# Designing a minibinder for a bacterial alcohol dehydrogenase catalytic domain-containing protein

Target: MIKSVKAYAATSATAPLALYPITRRPPRPDDVEIDILYCGVCHSDLHTARNDWGWTHYPIVLGHEIIGRVVAVGSQVSKFKVGDQVGVGCMVDSCGHCDACTEGHEQHCRDSATYTYGAPDRIDGSLTQGGYAEKVVVKESFVETGKRLGRCPQEWLRAVVRACIEKTDYPIPAELMPSTPSW

Starting binder: MNWYIDSIFLPLKLNSIEIRLVNDEGEEKVLELRRDDPDAKEELREEIKKFRTDDGEFIEFVLDLLFN

A model of the two together, with the target as the first chain:
């Protein structure tokens, strides 16, 4: 475990954000360990922190517009090396074995890609914790080279809120997020 | 002319925050607010008033992030 990672979390829908150290899983063979240099703050972070959609679990570290530097790579990582500047968006993991994943389209994972924050971790079921932190561990396929990842469009945010209100699973429009840089 | 907050960056290893504003004509402005400036919170509130924005709750969320 990577212990005592400095982070900022919401502990309830009404509490202000506050310093809240977290732990991170050690990188798997296909994971990249990233020291975070910048994290974008966006409206979806506010809505999630305030439980506007009715499904936020606390404590939660927000942030899904991450820019950082690679500090370690798993043994199967081939696209990145220590020292590389990288970005991470709304997704960090996938099942790795469905047709979409094995064909290199992990944003379209049949078991849904894992959100950067607020979702169950695929390894231990703990709540994923986002980019308002000093460090993150992300599957290689969700790491991007040297560019700012795009913000979620307002239409996408409205679709997420609608699905939550109607108590239906929201399909992740992965084609809108990882392949559409905002800078 | 209206200005709005386009993006806010938290440089985790720096004691500051960067706020990028854009207007209807595509002009951009960046505010950098240092955490160690005792006047920074009030200065941000005064600067944002110049830039007619409906993001008051978002501004307070940012202030909580910067100064807690």
């Amino acid at each position: 475990m990577i212990k005592s990672v400095k982070a900022y979390a919401a502990t309830s829908a009404t509490a202000p954000l506050a310093l809240y150290p977290i732990t991170r899983r050690p990188p798997r063979p296909d994971d990249v360990e990233i020291d975070i240099l910048y994290c974008g703050v966006c409206h979806s972070d506010l809505h999630t922190a305030r439980n506007d959609w009715g499904w936020t679990h606390y404590p939660i570290v927000l942030g899904h517009e991450i820019i950082g530097r690679v500090v370690a790579v798993g043994s199967q990582v081939s696209k990145f090396k220590v020292g590389d500047q990288v970005g991470v968006g709304c997704m960090v993991d996938s099942c790795g074995h469905c047709d979409a994943c094995t064909e290199g389209h992990e944003q379209h994972c049949r078991d849904s890609a894992t959100y950067t924050y607020g979702a169950p971790d695929r390894i231990d079921g703990s709540l994923t914790q986002g980019g308002y932190a000093e460090k993150v561990v992300v599957k290689e396929s969700f790491v991007e080279t040297g560019k700012r990842l795009g913000r979620c469009p307002q239409e996408w945010l409205r679709a997420v809120v609608r699905a939550c209100i109607e108590k239906t699973d929201y399909p992740i429009p992965a084609e809108l997020m990882p392949s559409t840089p905002s800078w | 002319m209206n200005w709005y907050i386009d993006s806010i960056f938290l440089p985790l290893k720096l004691n500051s925050i960067e706020i990028r504003l854009v207007n209807d004509e595509g002009e951009e402005k960046v505010l950098e607010l240092r955490r160690d400036d005792p006047d920074a919170k009030e200065e941000l509130r005064e600067e944002i008033k110049k830039f007619r924005t409906d993001d008051g709750e978002f501004i307070e969320f940012v202030l909580d992030l910067l100064f807690n």

All structures and effects here are predicted, and no binding measurements are involved.

## The first strand and its adjoining loop

Assume F9I/L12I is introduced into the starting binder, the first parent. Is binding predicted to drop?

Result: No, it is predicted to rise, and this variant becomes the parent. On the binder's first strand, F9 rests on target G40, whereas I9 reaches target Y38, L157 and R158. In the following loop, I12 keeps the backbone hydrogen bond to target L37 and trades contact with A133 for I36, L37, Y38, C39 and E134. Branched hydrophobic side chains seem to fit here, though neither swap is tested alone.

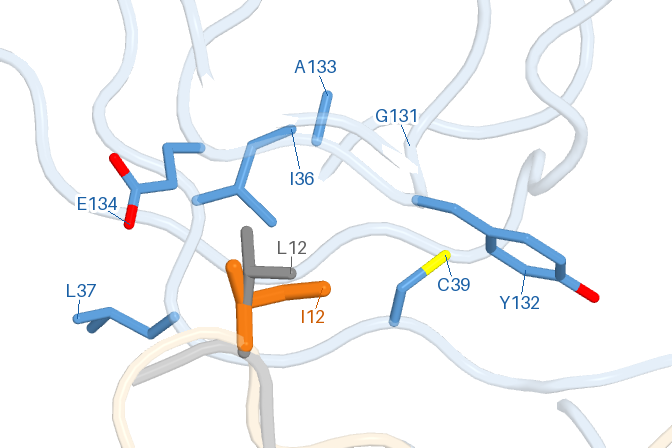
L12I near target I36, L37, C39 and E134, with the old binder overlaid on the new pose, the old side chain gray, the new one orange and target residues blue. These views use one predicted model apiece and draw its polar contacts as dashes; some don't hold up in repeat predictions, and the text doesn't count them.

Is I8L/I12F harmful or helpful?

Result: Harmful, the prediction suggests, so the parent stays. Binder L8 keeps I8's backbone bond and packing with target V41. Binder F12 retains its backbone bond but stops packing along target I36 to C39, touching A133 and E134. Its ring may be too bulky, although both swaps could contribute.

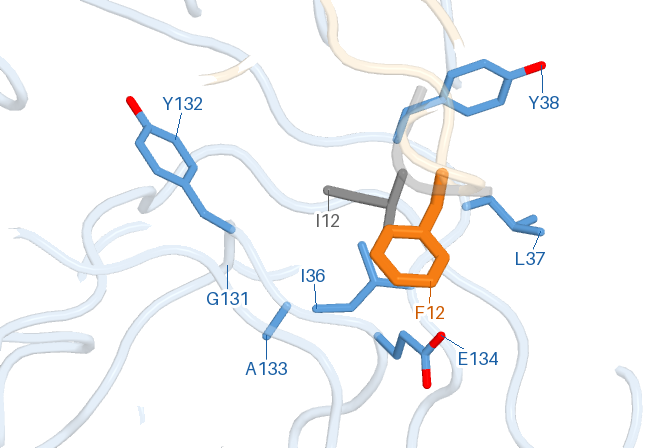
I12F near target L37, A133 and E134.

## The strand, loops and helix end

Tell me whether L10V/N68L leaves predicted binding better or worse than the parent's.

Result: Worse, and both swaps are dropped. Binder position 10 keeps its backbone bond to target C39 but loses Y132, probably because valine is shorter. At the binder's tail, L68 adds target Y8 to its contacts with L17 and A18, without rescuing the pair.

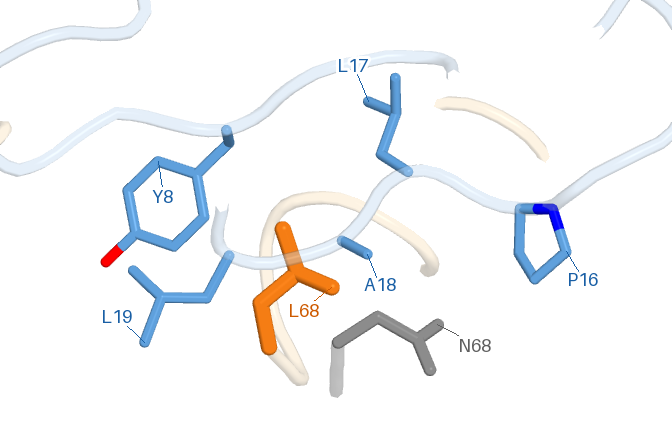
N68L near target Y8, L17 and A18.

Assume the binder carries S7W/D64L. Is binding expected to fall?

Result: Yes, so the parent is kept. On the strand, binder S7 touches target R158, while W7 moves to Q154. On the second helix, binder D64 packs against target P16 and forms a salt bridge with R50; uncharged L64 only grazes them. Either the added bulk or the lost charge could be responsible.

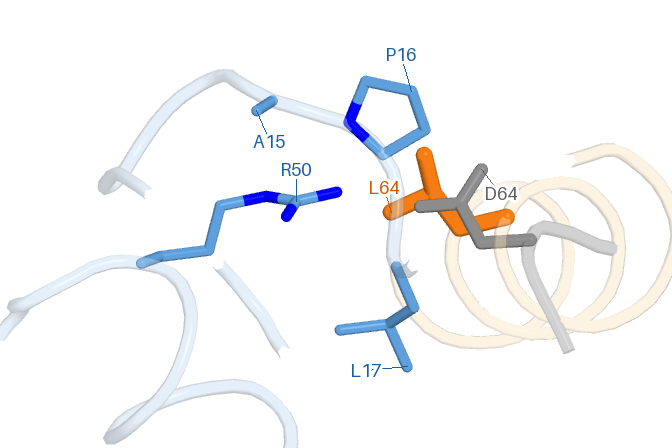
D64L near target P16 and R50.

Does K13A/R35Q harm or help?

Result: It appears to harm modelled binding and is discarded. Binder K13 brushes target D35, I36 and L37, while A13 brushes only L37. Binder R35, in another loop, hydrogen-bonds to and lies against target Y8, whereas Q35 finds no stable partner. Both loops lose reach, but their effects cannot be separated here.

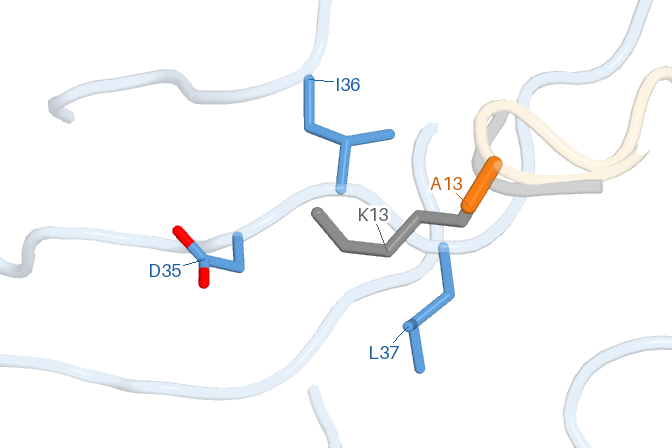
K13A near target D35, I36 and L37.

Is predicted binding better or worse with I8V?

Result: Neither; it looks about equal, and I8 stays. Valine keeps the backbone bond and packing with target V41, suggesting that isoleucine's extra carbon adds little.

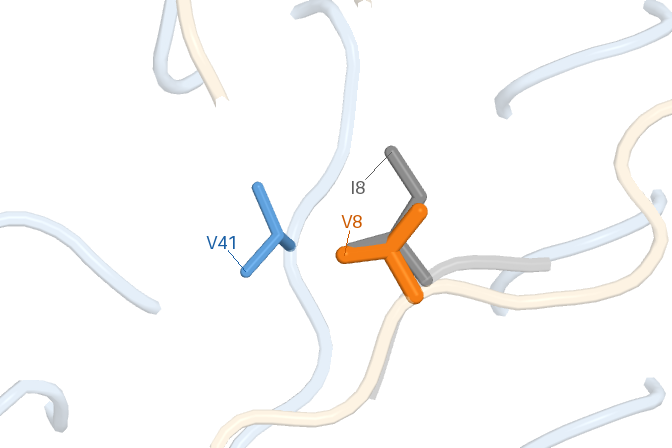
I8V beside target V41.

Suppose P11N is introduced. Is binding predicted to weaken?

Result: No, it is predicted to strengthen, giving a new parent. Both residues lie against target Y38. Elsewhere, binder K13 gains target L37 and binder F58 gains target I165, while binder I12 loses target C39. These shifts do not clearly explain the gain. Replacing proline restores a backbone NH and frees the backbone angles, which may help the strand settle.

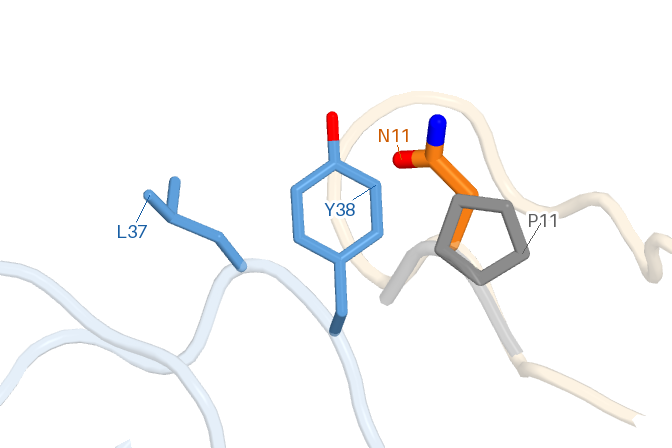
P11N near target L37 and Y38.

Is N68Q harmful or helpful?

Result: Apparently neither in the prediction, and it is not kept. Binder N68 only skims target L17, and Q68 has no lasting contact, so little seems at stake at the tail.

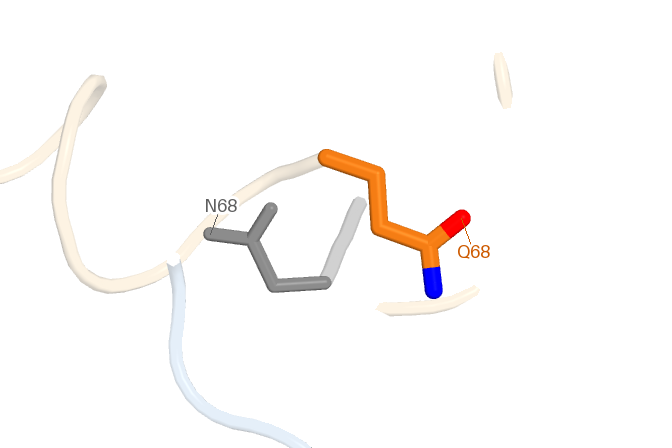
N68Q with the old binder overlaid on the new pose and no target residue near enough to draw.

Tell me whether D6Y/I9R makes modelled binding better or worse.

Result: Worse, so the parent stands. Binder D6 forms a salt bridge with target R162, which Y6 exchanges for a faint touch on R151. Binder R9 keeps target Y38 but loses L157 and R158. Removing a negative charge and adding a positive one probably suits this arginine-rich target helix poorly.

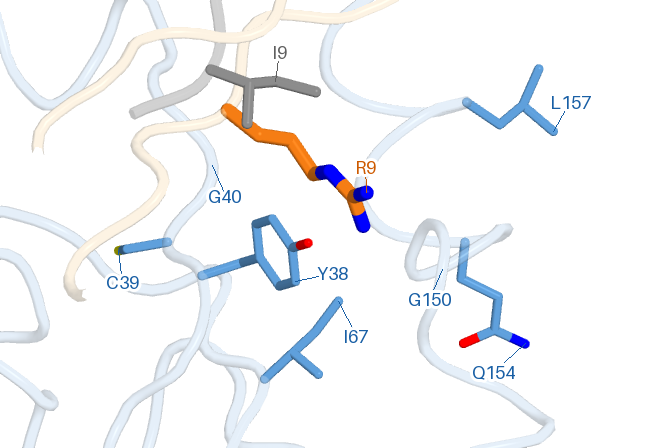
I9R near target Y38, Q154 and L157.

Assume I8H/K13F is introduced. Is binding predicted to drop?

Result: Yes, sharply, and the variant is discarded. Binder H8 keeps the backbone bond to target V41 but no longer packs against it. Binder position 13 moves from target L37 to E134. The pose shifts, and binder D6 switches its salt bridge from target R162 to R158. A polar ring at 8 or a bulky one at 13 may unseat the strand.

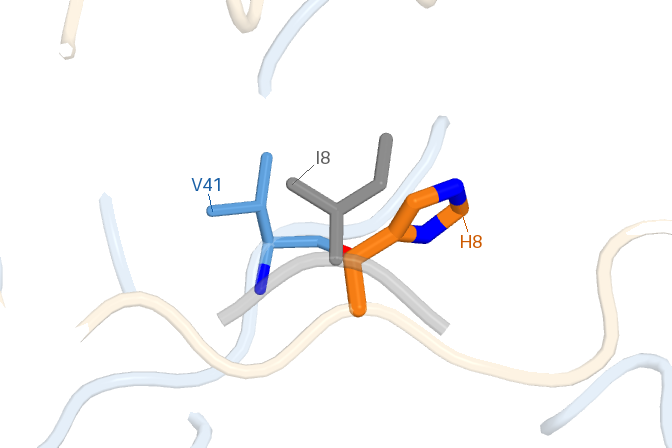
I8H beside target V41.

## The second helix and the loop at position 35

Does E57G harm or help?

Result: Neither, by prediction, so the parent is unchanged. Helix residue E57 hardly reaches target L46, and G57 makes no consistent contact. The side chain seems dispensable.

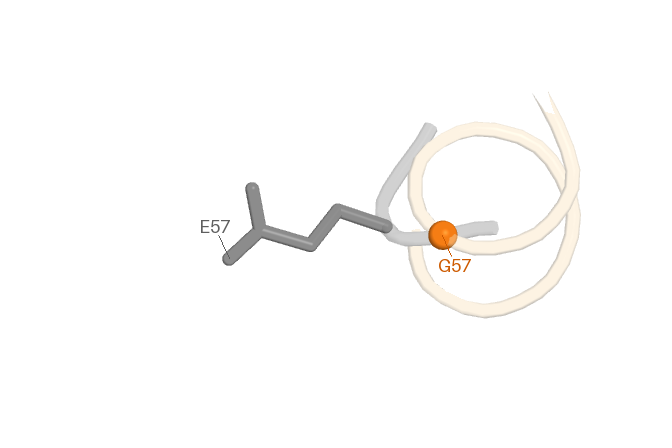
E57G with the old binder overlaid on the new pose and no target residue within drawing range.

Does E57K leave predicted binding better or worse?

Result: About equal, and it is not adopted. Lysine also finds no steady partner, so reversing the charge here seems to matter little.

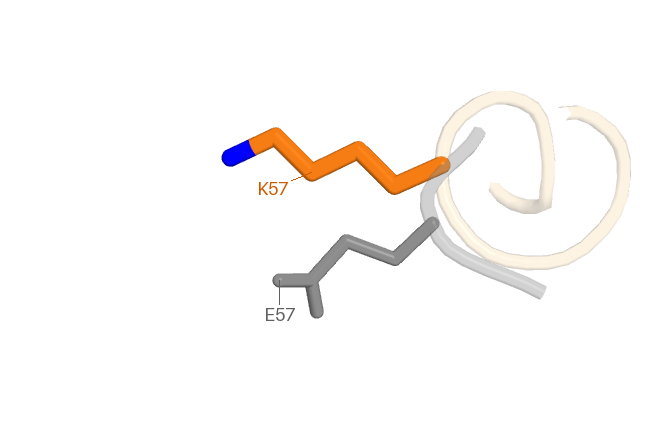
E57K with the old binder overlaid on the new pose and no target residue close enough to show.

Suppose the binder takes R35T. Is binding expected to drop?

Result: No, it is expected to stay level, and R35 remains. Threonine loses the hydrogen bond to target Y8 and only grazes that residue. Binder I12 leaves target I36 and L37 for K6 and Y8, which may compensate. Arginine therefore looks optional at 35.

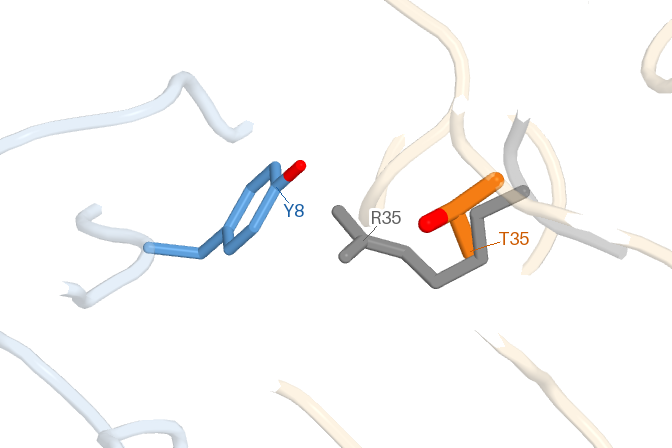
R35T beside target Y8.

Is F61R harmful or helpful?

Result: Helpful, the prediction indicates, and it joins the parent. On the helix, binder F61 packs against target D45 and L46. R61 instead lies along target R50 and forms a salt bridge with D52, while binder V62 picks up target L46. A long, positive side chain appears to suit this partly charged patch better than an aromatic ring.

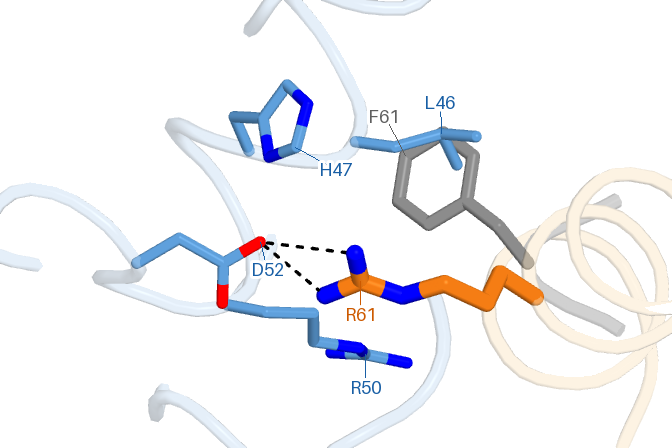
F61R near target L46, R50 and D52, with the old binder overlaid on the new pose.

Tell me whether E57R/L66F leaves predicted binding better or worse.

Result: Better, and both swaps are carried forward. Binder position 57 has no stable contact before or after. Further along the helix, L66 touches target L17, while the larger F66 also reaches V41 and Y132. Fuller hydrophobic packing is the likelier cause, given the neutral swaps at 57, but L66F is not tested alone.

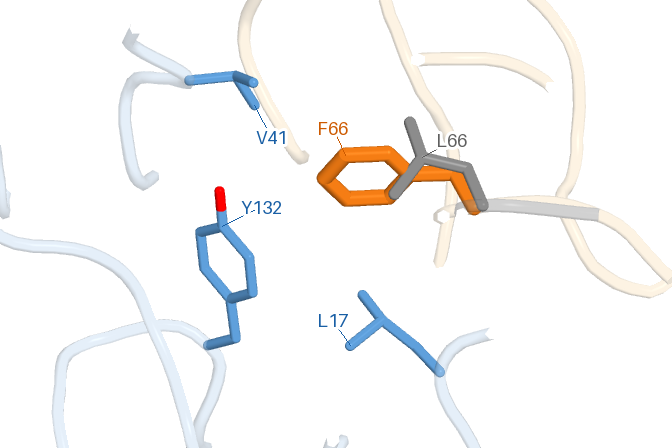
L66F near target L17, V41 and Y132.

## Around target Y8, L46 and V41

Assume R35M/N68Q is introduced. Is binding predicted to fall?

Result: No, it is predicted to hold steady, and the parent stays. Binder position 35 trades a hydrogen bond to the backbone of target L17 for packing on Y8. Position 68 remains marginal near target P16. Binder I12 again moves from target L37 toward K6 and Y8, so this loop may have comparably good alternative placements.

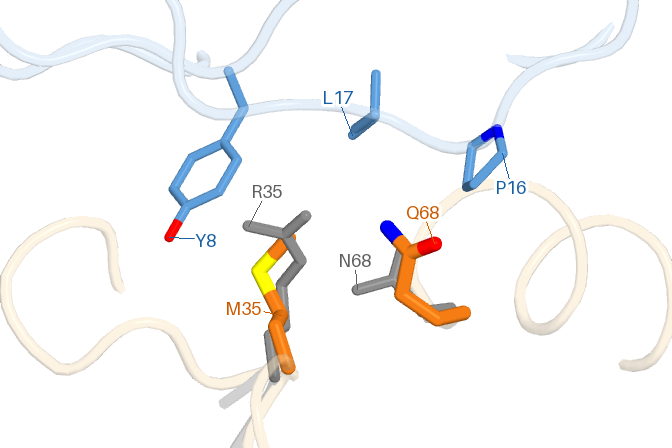
R35M/N68Q near target Y8, P16 and L17.

Is V62I/N68Q harmful or helpful?

Result: Neither, as modelled, and neither swap is kept. Binder I62 rests on target L46 just as V62 does, and Q68 only skims target P16 and L17. Valine seems large enough at 62.

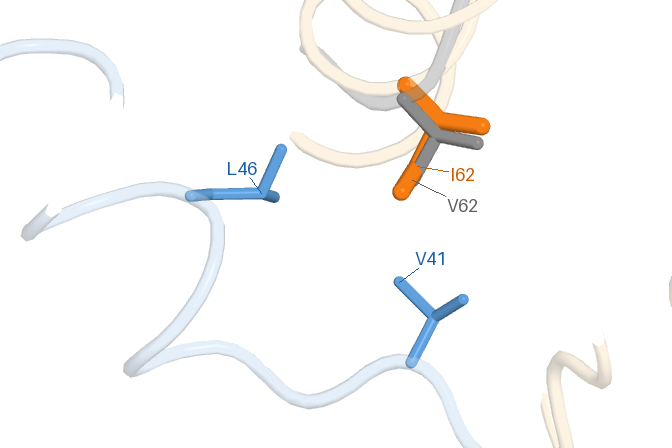
V62I near target V41 and L46.

In the present parent, does I8V make predicted binding better or worse?

Result: Again it looks about equal, so I8 is retained. The backbone bond and packing with target V41 both survive.

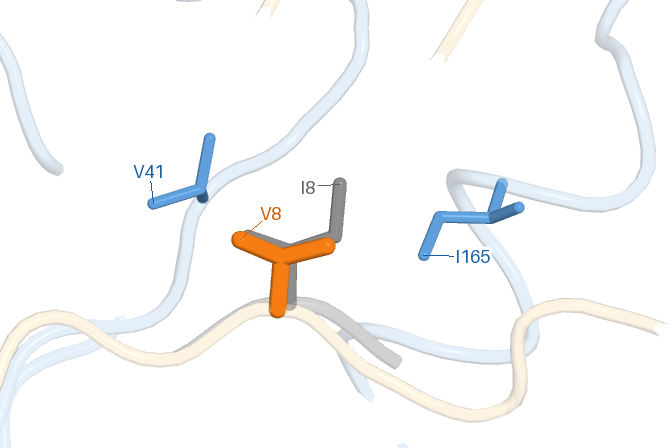
I8V near target V41 and I165.

## The whole interface

The best design carries F9I/P11N/L12I/E57R/F61R/L66F and is predicted to bind far better than the starting binder.

Final binder: MNWYIDSIILNIKLNSIEIRLVNDEGEEKVLELRRDDPDAKEELREEIKKFRTDDGRFIERVLDLFFN

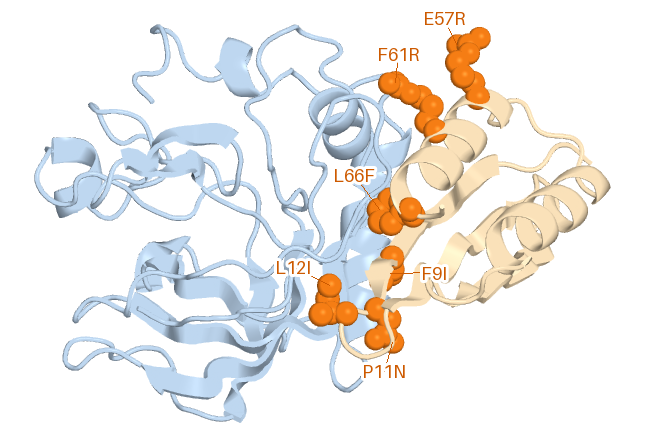
The final complex, with the target pale blue, the binder pale orange and side chains that differ from the start as orange spheres.

The predictions favor a binder strand whose positions 8, 10 and 12 form backbone hydrogen bonds with target V41, C39 and L37. Its preferred side chains are aliphatic: isoleucine or valine at 8, isoleucine at 9 and 12, and leucine at 10. Asparagine is favored over proline at 11, and D6 supplies a negative charge for target R162.

On the binder's helix, they favor F58 and a branched residue at 62 against target L46, arginine at 61 for target D52, and D64 near target R50. Binder L65 and F66 cover target L17, with F66 extending to V41 and Y132. Binder positions 35, 57 and 68 tolerate several side chains.

The predictions discourage rings at binder positions 6, 7, 8, 12 and 13, arginine at 9, shorter side chains at 10 and 13, and leucine at 64 or 68. Each of these appears only in a paired swap, so the individual warnings remain tentative.